Fitting a nanobody to a Mytilus C1q domain

Exposed aromatic rings offer a binder greasy surface to cover, but the polar groups around them give up their water only at a cost. That was the problem posed by this site on a C1q domain-containing protein from Mytilus, where tryptophan, tyrosine and histidine lie among serines, asparagines and loop backbone. The binder was a 122-residue nanobody, and a script chose the substitutions, making each mutant from the current lead. Every structure described here, and every gain, loss or tie, was computed rather than measured.

Target sequence: MYFVVIFLVSLGGIYSEECNSPSIIQQMKTEVDFLSKRLTALQGKLSSCEAEPSTSAYTAFTATLSSNDVTLSKGEIVKYSRVLTNIGNCYDSATGVFTVKTSGIYSVSVSMMTPPDMSSHLILTKNGQNLVWLYTGGPYHMASQTVHVALKGGDKLSVQQNSGTQLHAYYNLFTAALIKPGTFKNN

Starting nanobody: EVQLQASGGGLVQAGGSLRLSCAASGSNGTIKHMAWYRQSPGKERELVAKSGDGWTYYADSVKGRFTISNDAAKNTVDLQMNSLKPEDTAVYYCNAFVMTIINDEPDSDHVWGQGTQVTVSS

A model of the two together, with the target as the first chain:
């Protein structure tokens, strides 16, 4: 009878020591929990940094004229109707206007060609402000301009006829792509 | 304010020659290229020849017969018309494509001279 009692007390002591061992294990668990939470937060921040732009951050369009020469009056917007790419749906072929959705740095290019008996002077505009000009006067000569500009949501880009009459078919192009999202200033 | 004065038209027999001259005057603007156009009754105005820096262009109907040239000393552009045919009968117009600076920006326009009549009798 007393042998069984002594044995149970000894087992209780063993369990008690392991269960009551101690503030060091609890401190380590607390530290592991804090480090785990910090690791998760850092992984979230890293994922934000490493995440490539979502499809909503991708913006690129390329449009050309089609098979026919286009006649324009002074001040008319060139409507590039042959849309090759319109990722983000920022270009409207019915108006010829590219409307910025995502603020950032954009690469914008215009190329032109005129028929041999015509000349044209075009303007790339932002919200009615003249950015760059293009001119061709030689037979089937091409000109192009490329700019890198900071744009904001709601900004509108278009190509306007300044003078001359015709542009020669699908050799005329308007394209833009978002290089980097963000808020930037032009100098 | 570039102004163009065309001269040298007239009546000539088929196979003959004429020389048209266009004098440019004015103080503002850079001439980027010059051209000669013509318009026959009942037809649209058509390019005859044009000339810019390092290049010339001729309509197929006049190639080999007409020569466009510049005389920088006289501020003129000329059209030498040889081997004239009755179908060359038209009003000939000088044209310049002129670039100006307005409010620190380039602006452009076509400037037209007065027409000069060329009549080629058969």
């Amino acid at each position: 009878m007393y042998f069984v009692v002594i044995f149970l007390v000894s087992l209780g002591g063993i369990y008690s020591e392991e269960c009551n061992s101690p503030s060091i294990i609890q401190q380590m668990k607390t530290e592991v929990d804090f480090l785990s939470k910090r690791l998760t937060a850092l992984q979230g921040k890293l994922s934000s940094c490493e995440a490539e732009p979502s499809t909503s951050a991708y913006t690129a369009f390329t449009a050309t004229l089609s098979s026919n020469d286009v006649t324009l009056s002074k001040g008319e917007i060139v409507k590039y109707s042959r849309v090759l790419t319109n990722i983000g749906n920022c270009y409207d072929s019915a108006t010829g206007v590219f409307t910025v959705k995502t603020s950032g740095i954009y690469s914008v290019s215009v190329s032109m060609m005129t028929p041999p008996d015509m000349s044209s002077h075009l303007i790339l505009t932002k919200n009615g402000q003249n950015l760059v000009w293009l001119y061709t006067g030689g037979p089937y000569h091409m000109a192009s301009q490329t700019v890198h500009v900071a744009l904001k949501g709601g900004d509108k880009l278009s190509v306007q006829q300044n003078s001359g009459t015709q542009l020669h078919a699908y050799y005329n192009l308007f394209t833009a792509a978002l290089i980097k999202p963000g808020t930037f200033k032009n100098n | 304010e570039v102004q163009l004065q065309a001269s040298g038209g007239g009546l000539v027999q088929a196979g003959g020659s004429l020389r048209l001259s266009c004098a440019a005057s004015g103080s503002n603007g850079t001439i980027k290229h010059m051209a000669w156009y013509r318009q026959s009754p009942g037809k649209e105005r058509e390019l005859v020849a044009k000339s810019g820096d390092g290049w010339t262009y001729y309509a197929d109907s006049v190639k080999g017969r007409f020569t466009i040239s510049n005389d920088a000393a006289k501020n003129t552009v000329d059209l030498q018309m040889n081997s004239l045919k009755p179908e060359d009968t038209a009003v000939y117009y000088c044209n310049a494509f002129v670039m100006t600076i307005i409010n620190d920006e380039p602006d452009s326009d076509h400037v037209w001279g007065q027409g000069t009549q060329v009549t080629v009798s058969s």

Numbering runs sequentially along each chain and follows no antibody scheme. In the starting model, the nanobody's CDR1 met target Tyr135, while CDR2 lay against the target loops around Pro116 and Gly137, with framework Leu47 touching target Asp117. CDR3 reached across the target's His121, Trp133 and neighboring polar residues.

Mutant 1. Changing Lys32 to Ile in CDR1 was predicted to weaken binding. Lysine had packed against target Tyr135, as its long, flexible chain allows. With isoleucine, the complex could not be modelled with confidence. Isoleucine is greasier but branches right beside the backbone, and that shape may have suited the spot poorly. Lys32 stayed.

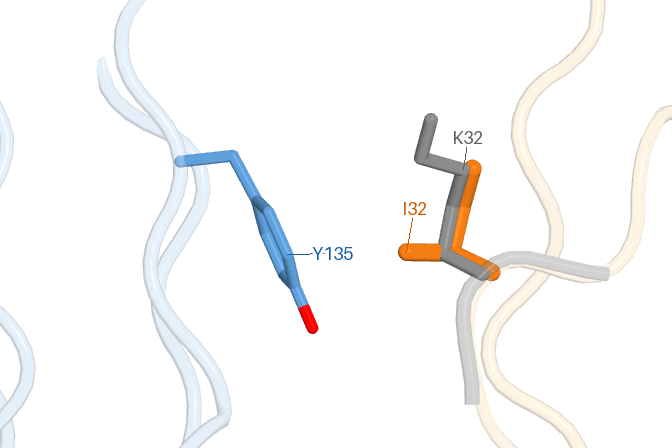
Lys32 to Ile beside target Tyr135, with the old side chain in gray, the new one in orange and target residues in blue, as in all the close-ups. Throughout, dashed lines are the polar contacts of just the one model drawn; the text counts only contacts that most of the models share.

Mutant 2. Built into the current lead, Lys50 to Ile in CDR2 loosened predicted binding. The lysine had hydrogen-bonded to the backbone of target Pro116, Met118 and Gly137, tying two loops to one ammonium group. No reliable arrangement emerged for the mutant. Isoleucine cannot donate those bonds, so it probably left the target's carbonyls without a partner, and the lysine was kept.

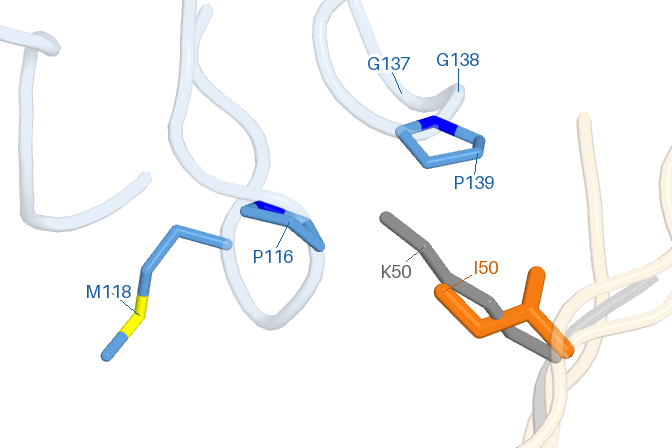
Lys50 to Ile, with the mutant laid onto the earlier design's pose, near target Pro116, Met118, Gly137, Gly138 and Pro139.

Mutant 3. Ser108 to Ala in CDR3 appeared to improve binding in the model. Serine had hydrogen-bonded to target His121, Asn162 and Ser163 and packed against His121. Alanine kept the packing and bonded to Ser163 through backbone. The hydroxyl's bonds may not have repaid the cost of pulling it out of water, in which case a plain methyl was the better fit. This mutant became the current lead.

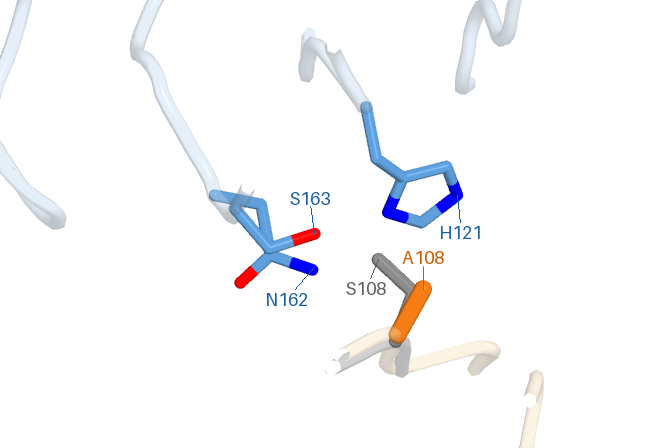
Ser108 to Ala among target His121, Asn162 and Ser163.

Mutant 4. With Glu105 to Ser, Asp107 to Gly and Asp109 to Tyr together in CDR3, predicted binding strength was far lower than for the current lead. Glu105 had hydrogen-bonded to target Asn130 and rested on Trp133. Asp107 had formed a salt bridge with target Lys74 and a hydrogen bond with Asn162, whereas Asp109 only grazed target Ser163. The mutant could not be placed with any certainty. Losing two well-connected carboxylates is a plausible cause, but the three effects could not be separated, and none of the changes was kept.

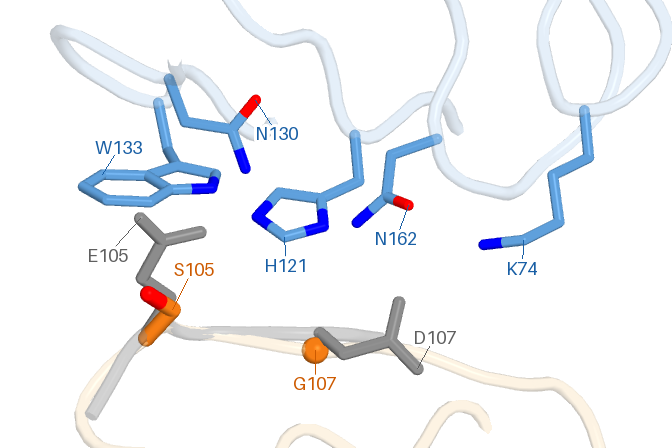
Glu105 to Ser and Asp107 to Gly, with target Lys74, His121, Asn130, Trp133 and Asn162.

Mutant 5. For Tyr57 to Trp in CDR2, the affinity prediction came back essentially flat. Tyrosine had packed against target Pro116 and Pro139, and tryptophan kept both contacts while also reaching Asp117. Aromatic faces pair well with proline rings, and either residue seemed able to do that job. With no clear gain from the larger ring, Tyr57 remained.

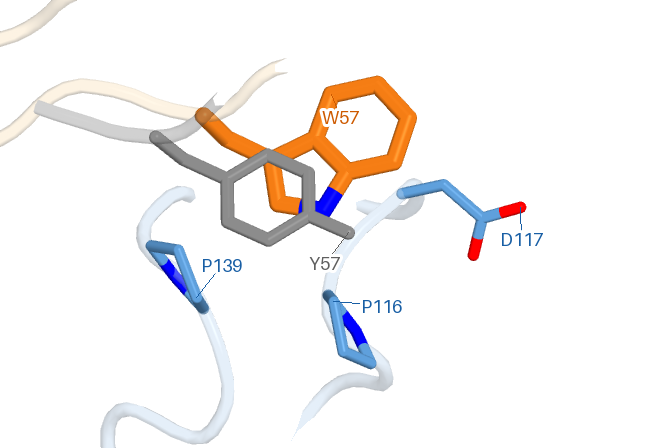
Tyr57 to Trp against target Pro116, Asp117 and Pro139.

Mutant 6. Changing Pro106 to Phe in CDR3 was expected to make binding much weaker. Proline had packed on target Trp133, and the phenylalanine version gave no trustworthy model of the complex. Proline both restrains a loop and presents a compact ring to an aromatic face. A bulky, freely rotating replacement may have sacrificed both advantages, and it was discarded.

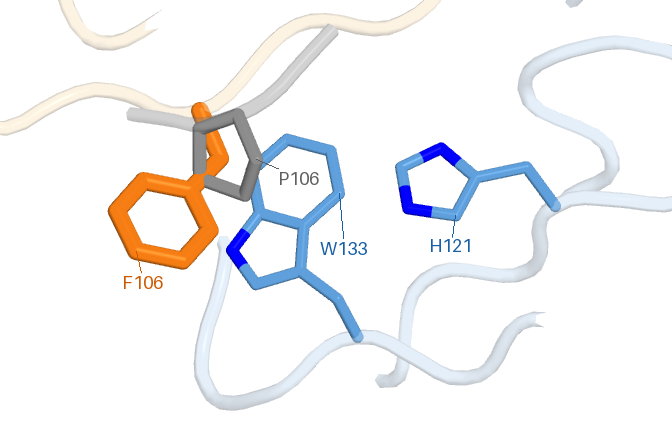
Pro106 to Phe near target His121 and Trp133.

Mutant 7. Introduced into the current lead, Ala108 to Phe loosened modelled binding. The new ring still packed on target His121 and also reached Tyr135, but the backbone hydrogen bond to Ser163 disappeared, as did the contact between nanobody Phe97 and that serine. Since alanine had outdone both serine and phenylalanine, this position seemed to suit something small and nonpolar. Ala108 was retained.

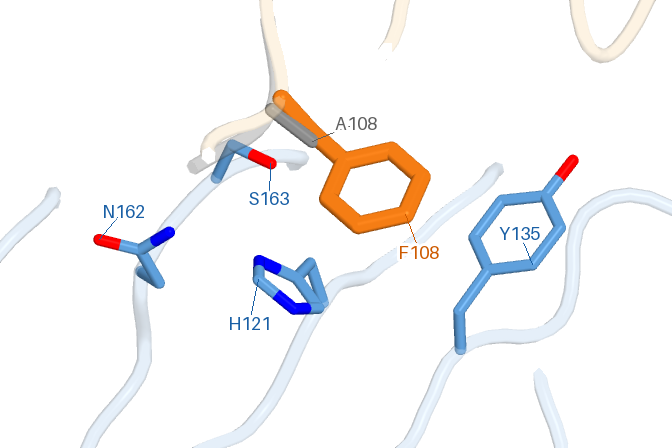
Ala108 to Phe among target His121, Tyr135, Asn162 and Ser163.

Mutant 8. Glu105 to Val in CDR3 appeared to impair predicted binding severely. Glutamate could lay its methylenes on target Trp133 while its tip hydrogen-bonded to Asn130. Valine has neither the reach nor the polar tip, and the position of this mutant on the target was left uncertain. The result suggested that losing Glu105 could have contributed to the drop in mutant 4, where serine also shortened it. The glutamate stayed.

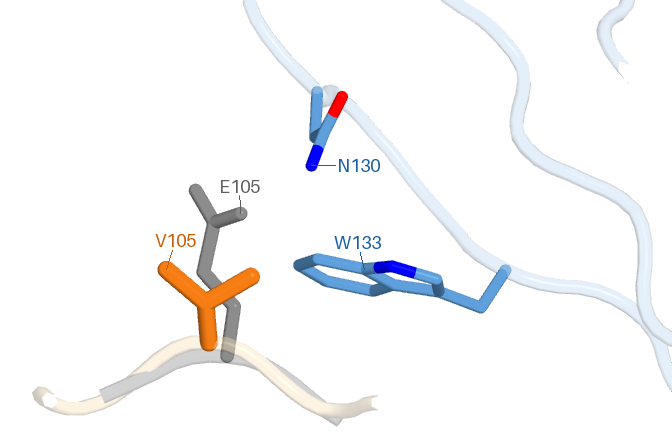
Glu105 to Val beside target Asn130 and Trp133.

Mutant 9. Combining His33 to Gln in CDR1, Tyr57 to Arg in CDR2 and Asp107 to Asn in CDR3 gave a computed binding strength far below the current lead's. His33 had hydrogen-bonded to and packed on target Tyr135, Tyr57 had covered Pro116 and Pro139, and Asp107 had engaged Lys74 and Asn162. No dependable complex was found afterward. Arginine removed an aromatic ring and asparagine removed the charge needed for a salt bridge, but with all three loops altered, no single substitution could be blamed. The set was dropped.

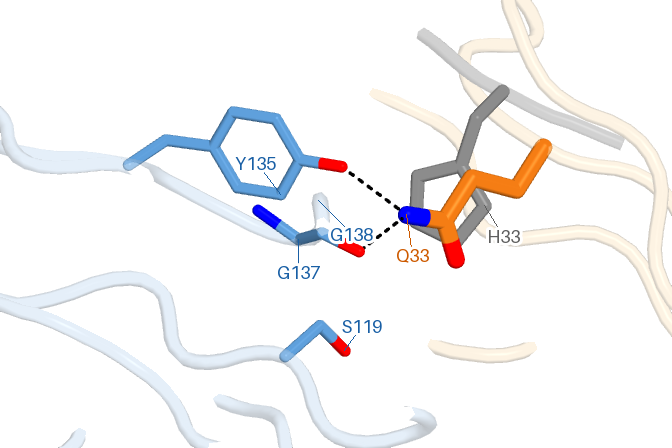
His33 to Gln near target Ser119, Tyr135, Gly137 and Gly138.

Mutant 10. For Phe97 to Leu, Asp107 to Gly and Ala108 to Ile, all in CDR3, the affinity prediction pointed down. Phe97 had packed among target His121, Tyr135 and Ser163, Asp107 had bonded to Lys74 and Asn162, and Ala108 had sat against His121. The modelling did not settle on a convincing fit. A lost ring, a lost salt bridge and crowding at position 108 were all possible causes, and the current lead was unchanged.

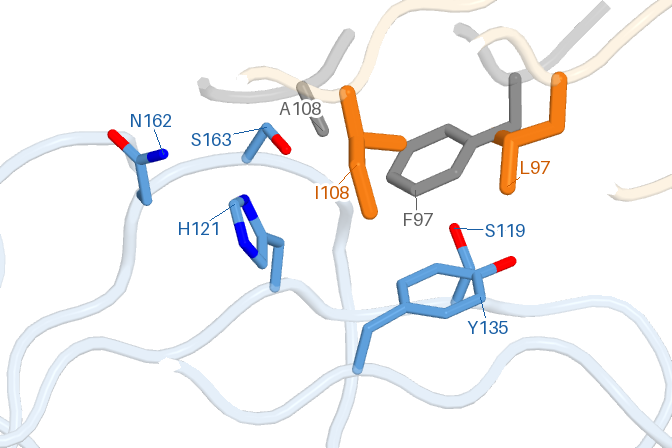
Ala108 to Ile and Phe97 to Leu, with target Ser119, His121, Tyr135, Asn162 and Ser163.

Mutant 11. Changing His110 to Phe in CDR3 was predicted to tighten binding. In the current lead, histidine only brushed target Ser119, whereas phenylalanine packed on Gly164. Glycine has no side chain, so it leaves backbone exposed for a flat ring to lie on. A wholly nonpolar ring probably used that surface better than the imidazole had. This mutant took over as the current lead.

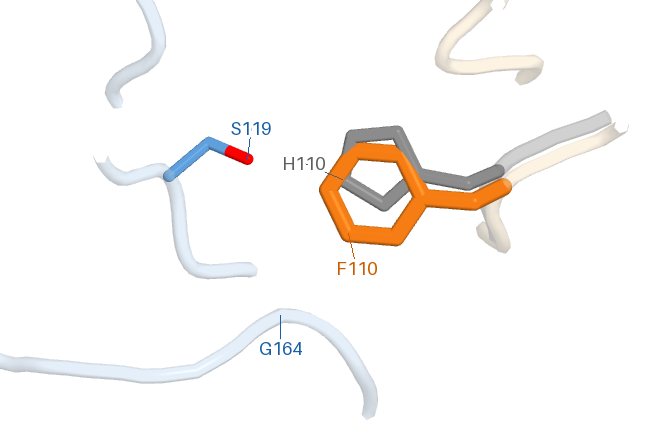
His110 to Phe near target Ser119 and Gly164.

Mutant 12. Placed in the current lead, His33 to Pro in CDR1 greatly loosened predicted binding. Histidine's hydrogen bond to target Tyr135 was gone, and proline made only glancing contact with Ser119, Tyr135 and Gly137. Nanobody Lys32 also lost its packing on Tyr135, and Lys50 gave up target Pro116 and Asp117 while gaining a bond to Ser119. Proline apparently unsettled its neighbors as well as removing a polar contact, so it was not carried forward.

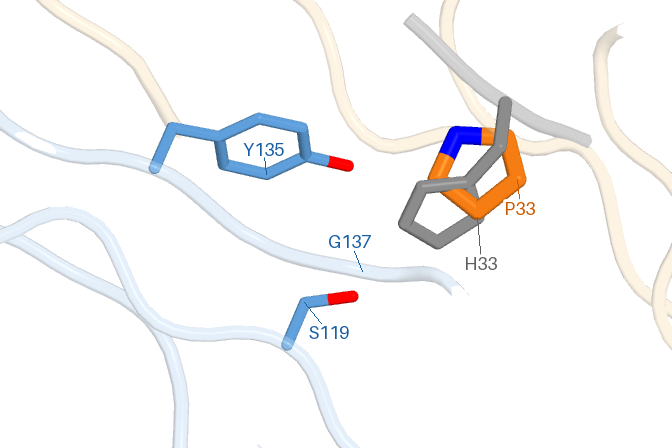
His33 to Pro among target Ser119, Tyr135 and Gly137.

Mutant 13. Lys32 to Leu and His33 to Glu in CDR1, together with Asp109 to Glu in CDR3, appeared to improve computed binding. Leu32 packed on target Tyr135 as lysine had. Glu33 kept the hydrogen bond to Tyr135 and added one to Ser119, a natural role for a carboxylate between two hydroxyls. Glu109, like the aspartate before it, scarcely met target Ser163. Nanobody Lys50 and Phe97 also gained contacts with Ser119. The credit belonged to the set, and all three substitutions entered the current lead.

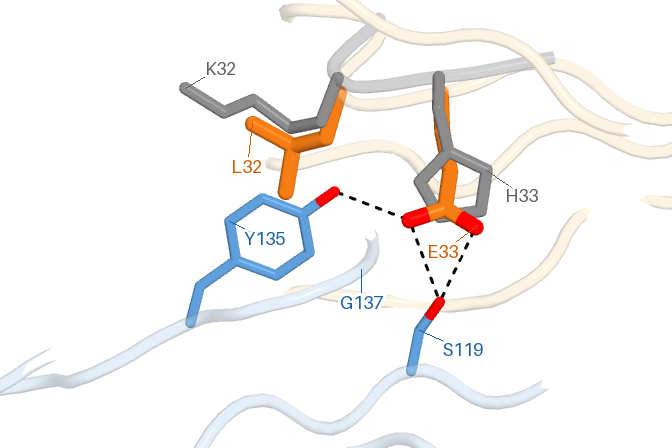
His33 to Glu and Lys32 to Leu, with target Ser119, Tyr135 and Gly137.

Mutant 14. With Phe110 to Tyr in CDR3, modelled binding strength fell far below that of the current lead. The ring still packed on target Gly164, but elsewhere nanobody Lys50 lost its bond to the Pro116 backbone and Glu105 its packing on Asn130. These contacts do not readily explain so large a drop. Phenylalanine had now beaten both histidine and tyrosine, hinting that polar atoms on this ring were unwelcome, and it stayed.

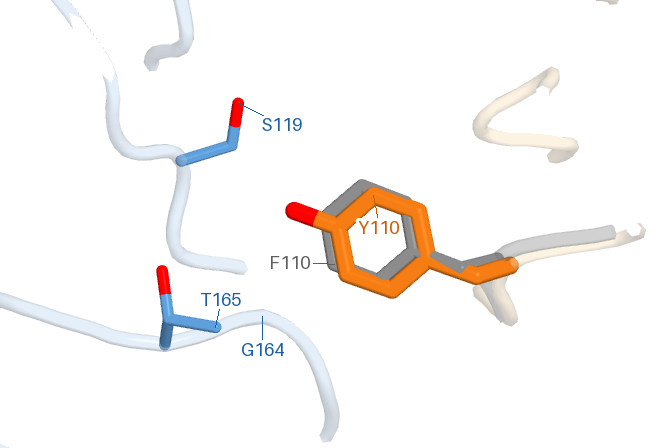
Phe110 to Tyr near target Ser119, Gly164 and Thr165.

Mutant 15. For Glu33 to Ser in CDR1, the affinity prediction dropped sharply. Glutamate had hydrogen-bonded to target Ser119 and Tyr135, but serine hardly reached either, and nanobody Lys50 lost its own bond to Ser119. As with proline, the side chain was probably too short to bond to the target's hydroxyls. This supported a real role for Glu33, which was kept, though it did not show that Glu33 alone had produced the gain in mutant 13.

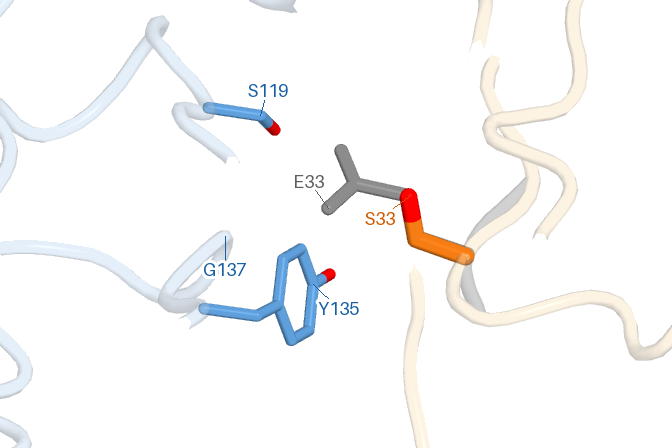
Glu33 to Ser among target Ser119, Tyr135 and Gly137.

Mutant 16. Changing Phe97 to Asp in CDR3 was expected to weaken binding. The ring had packed against target Ser119, His121, Tyr135 and Ser163, while aspartate contacted only His121, albeit with a new hydrogen bond. Further along the loop, Glu105 lost its packing on target Asn130, Asp107 its bond to Asn162 and Ala108 its bond to Ser163. The broad ring seemed to fill a space and support CDR3 in a way that a small charged group could not, so Phe97 remained.

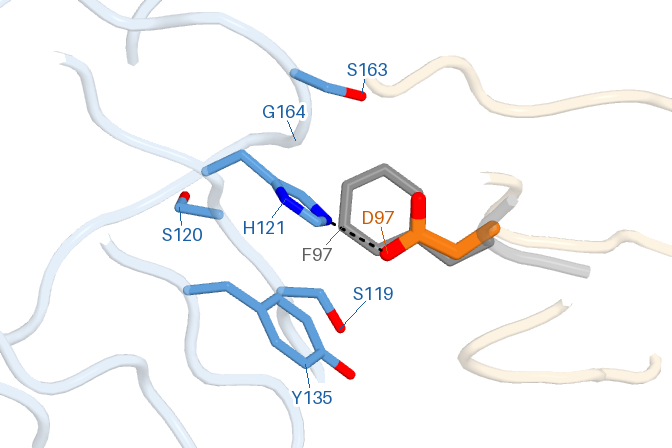
Phe97 to Asp, with target Ser119, Ser120, His121, Tyr135, Ser163 and Gly164.

Mutant 17. Built into the current lead, Leu32 to Thr in CDR1 loosened predicted binding. Threonine still packed on target Tyr135 and even hydrogen-bonded to it, but nanobody Lys50 and Phe97 lost contacts with Ser119, and Glu105 lost its packing on Asn130. Like the isoleucine of mutant 1, threonine branches next to the backbone, which lysine and leucine do not. That shared shape may explain why both fared poorly. Leu32 was retained.

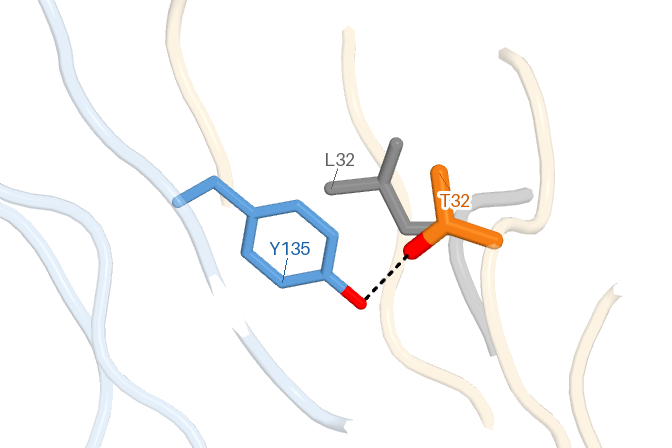
Leu32 to Thr beside target Tyr135.

The best design overall was mutant 13, which carried Lys32 to Leu, His33 to Glu, Ser108 to Ala, Asp109 to Glu and His110 to Phe. It was predicted to bind far better than the starting nanobody, and its interface was modelled with confidence.

Final nanobody: EVQLQASGGGLVQAGGSLRLSCAASGSNGTILEMAWYRQSPGKERELVAKSGDGWTYYADSVKGRFTISNDAAKNTVDLQMNSLKPEDTAVYYCNAFVMTIINDEPDAEFVWGQGTQVTVSS

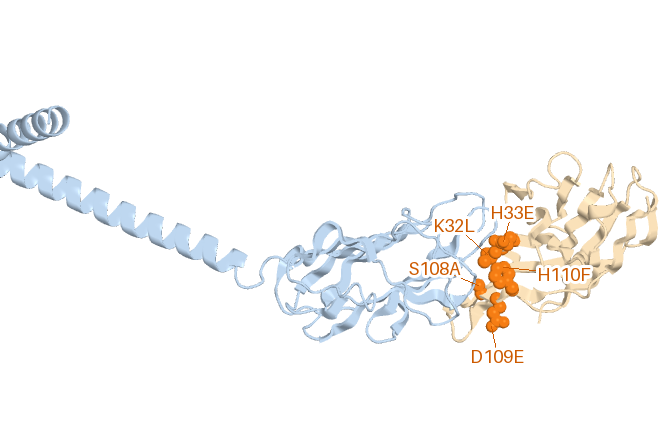
The whole final complex, with the target in pale blue, the nanobody in pale orange and the side chains that differ from the start as orange spheres.

On this target, the predictions favored a few polar side chains with the reach to meet specific partners. Nanobody Glu33 spanned target Ser119 and Tyr135, Lys50 bonded to the backbone of both nearby loops, and Glu105 reached Asn130 while lying on Trp133. Asp107 paired with target Lys74, and every mutant lacking it did worse, although it was never changed alone.

Around these, the predictions favored nonpolar groups of the right shape: Leu32 on target Tyr135, Phe97 between His121 and Tyr135, Pro106 on Trp133, a small Ala108 against His121 and Phe110 on Gly164. Tyrosine and tryptophan served about equally at position 57, while Trp55, lying on the target's Gly137 loop, went untested. The changes to avoid were branching next to the backbone at 32, short side chains at 33 and 105, loss of the amine at 50, a small acid at 97, bulk at 106 or 108 and a polar ring at 110. A new hydrogen bond or extra packing contact did not pay in these models when it came at the expense of contacts elsewhere.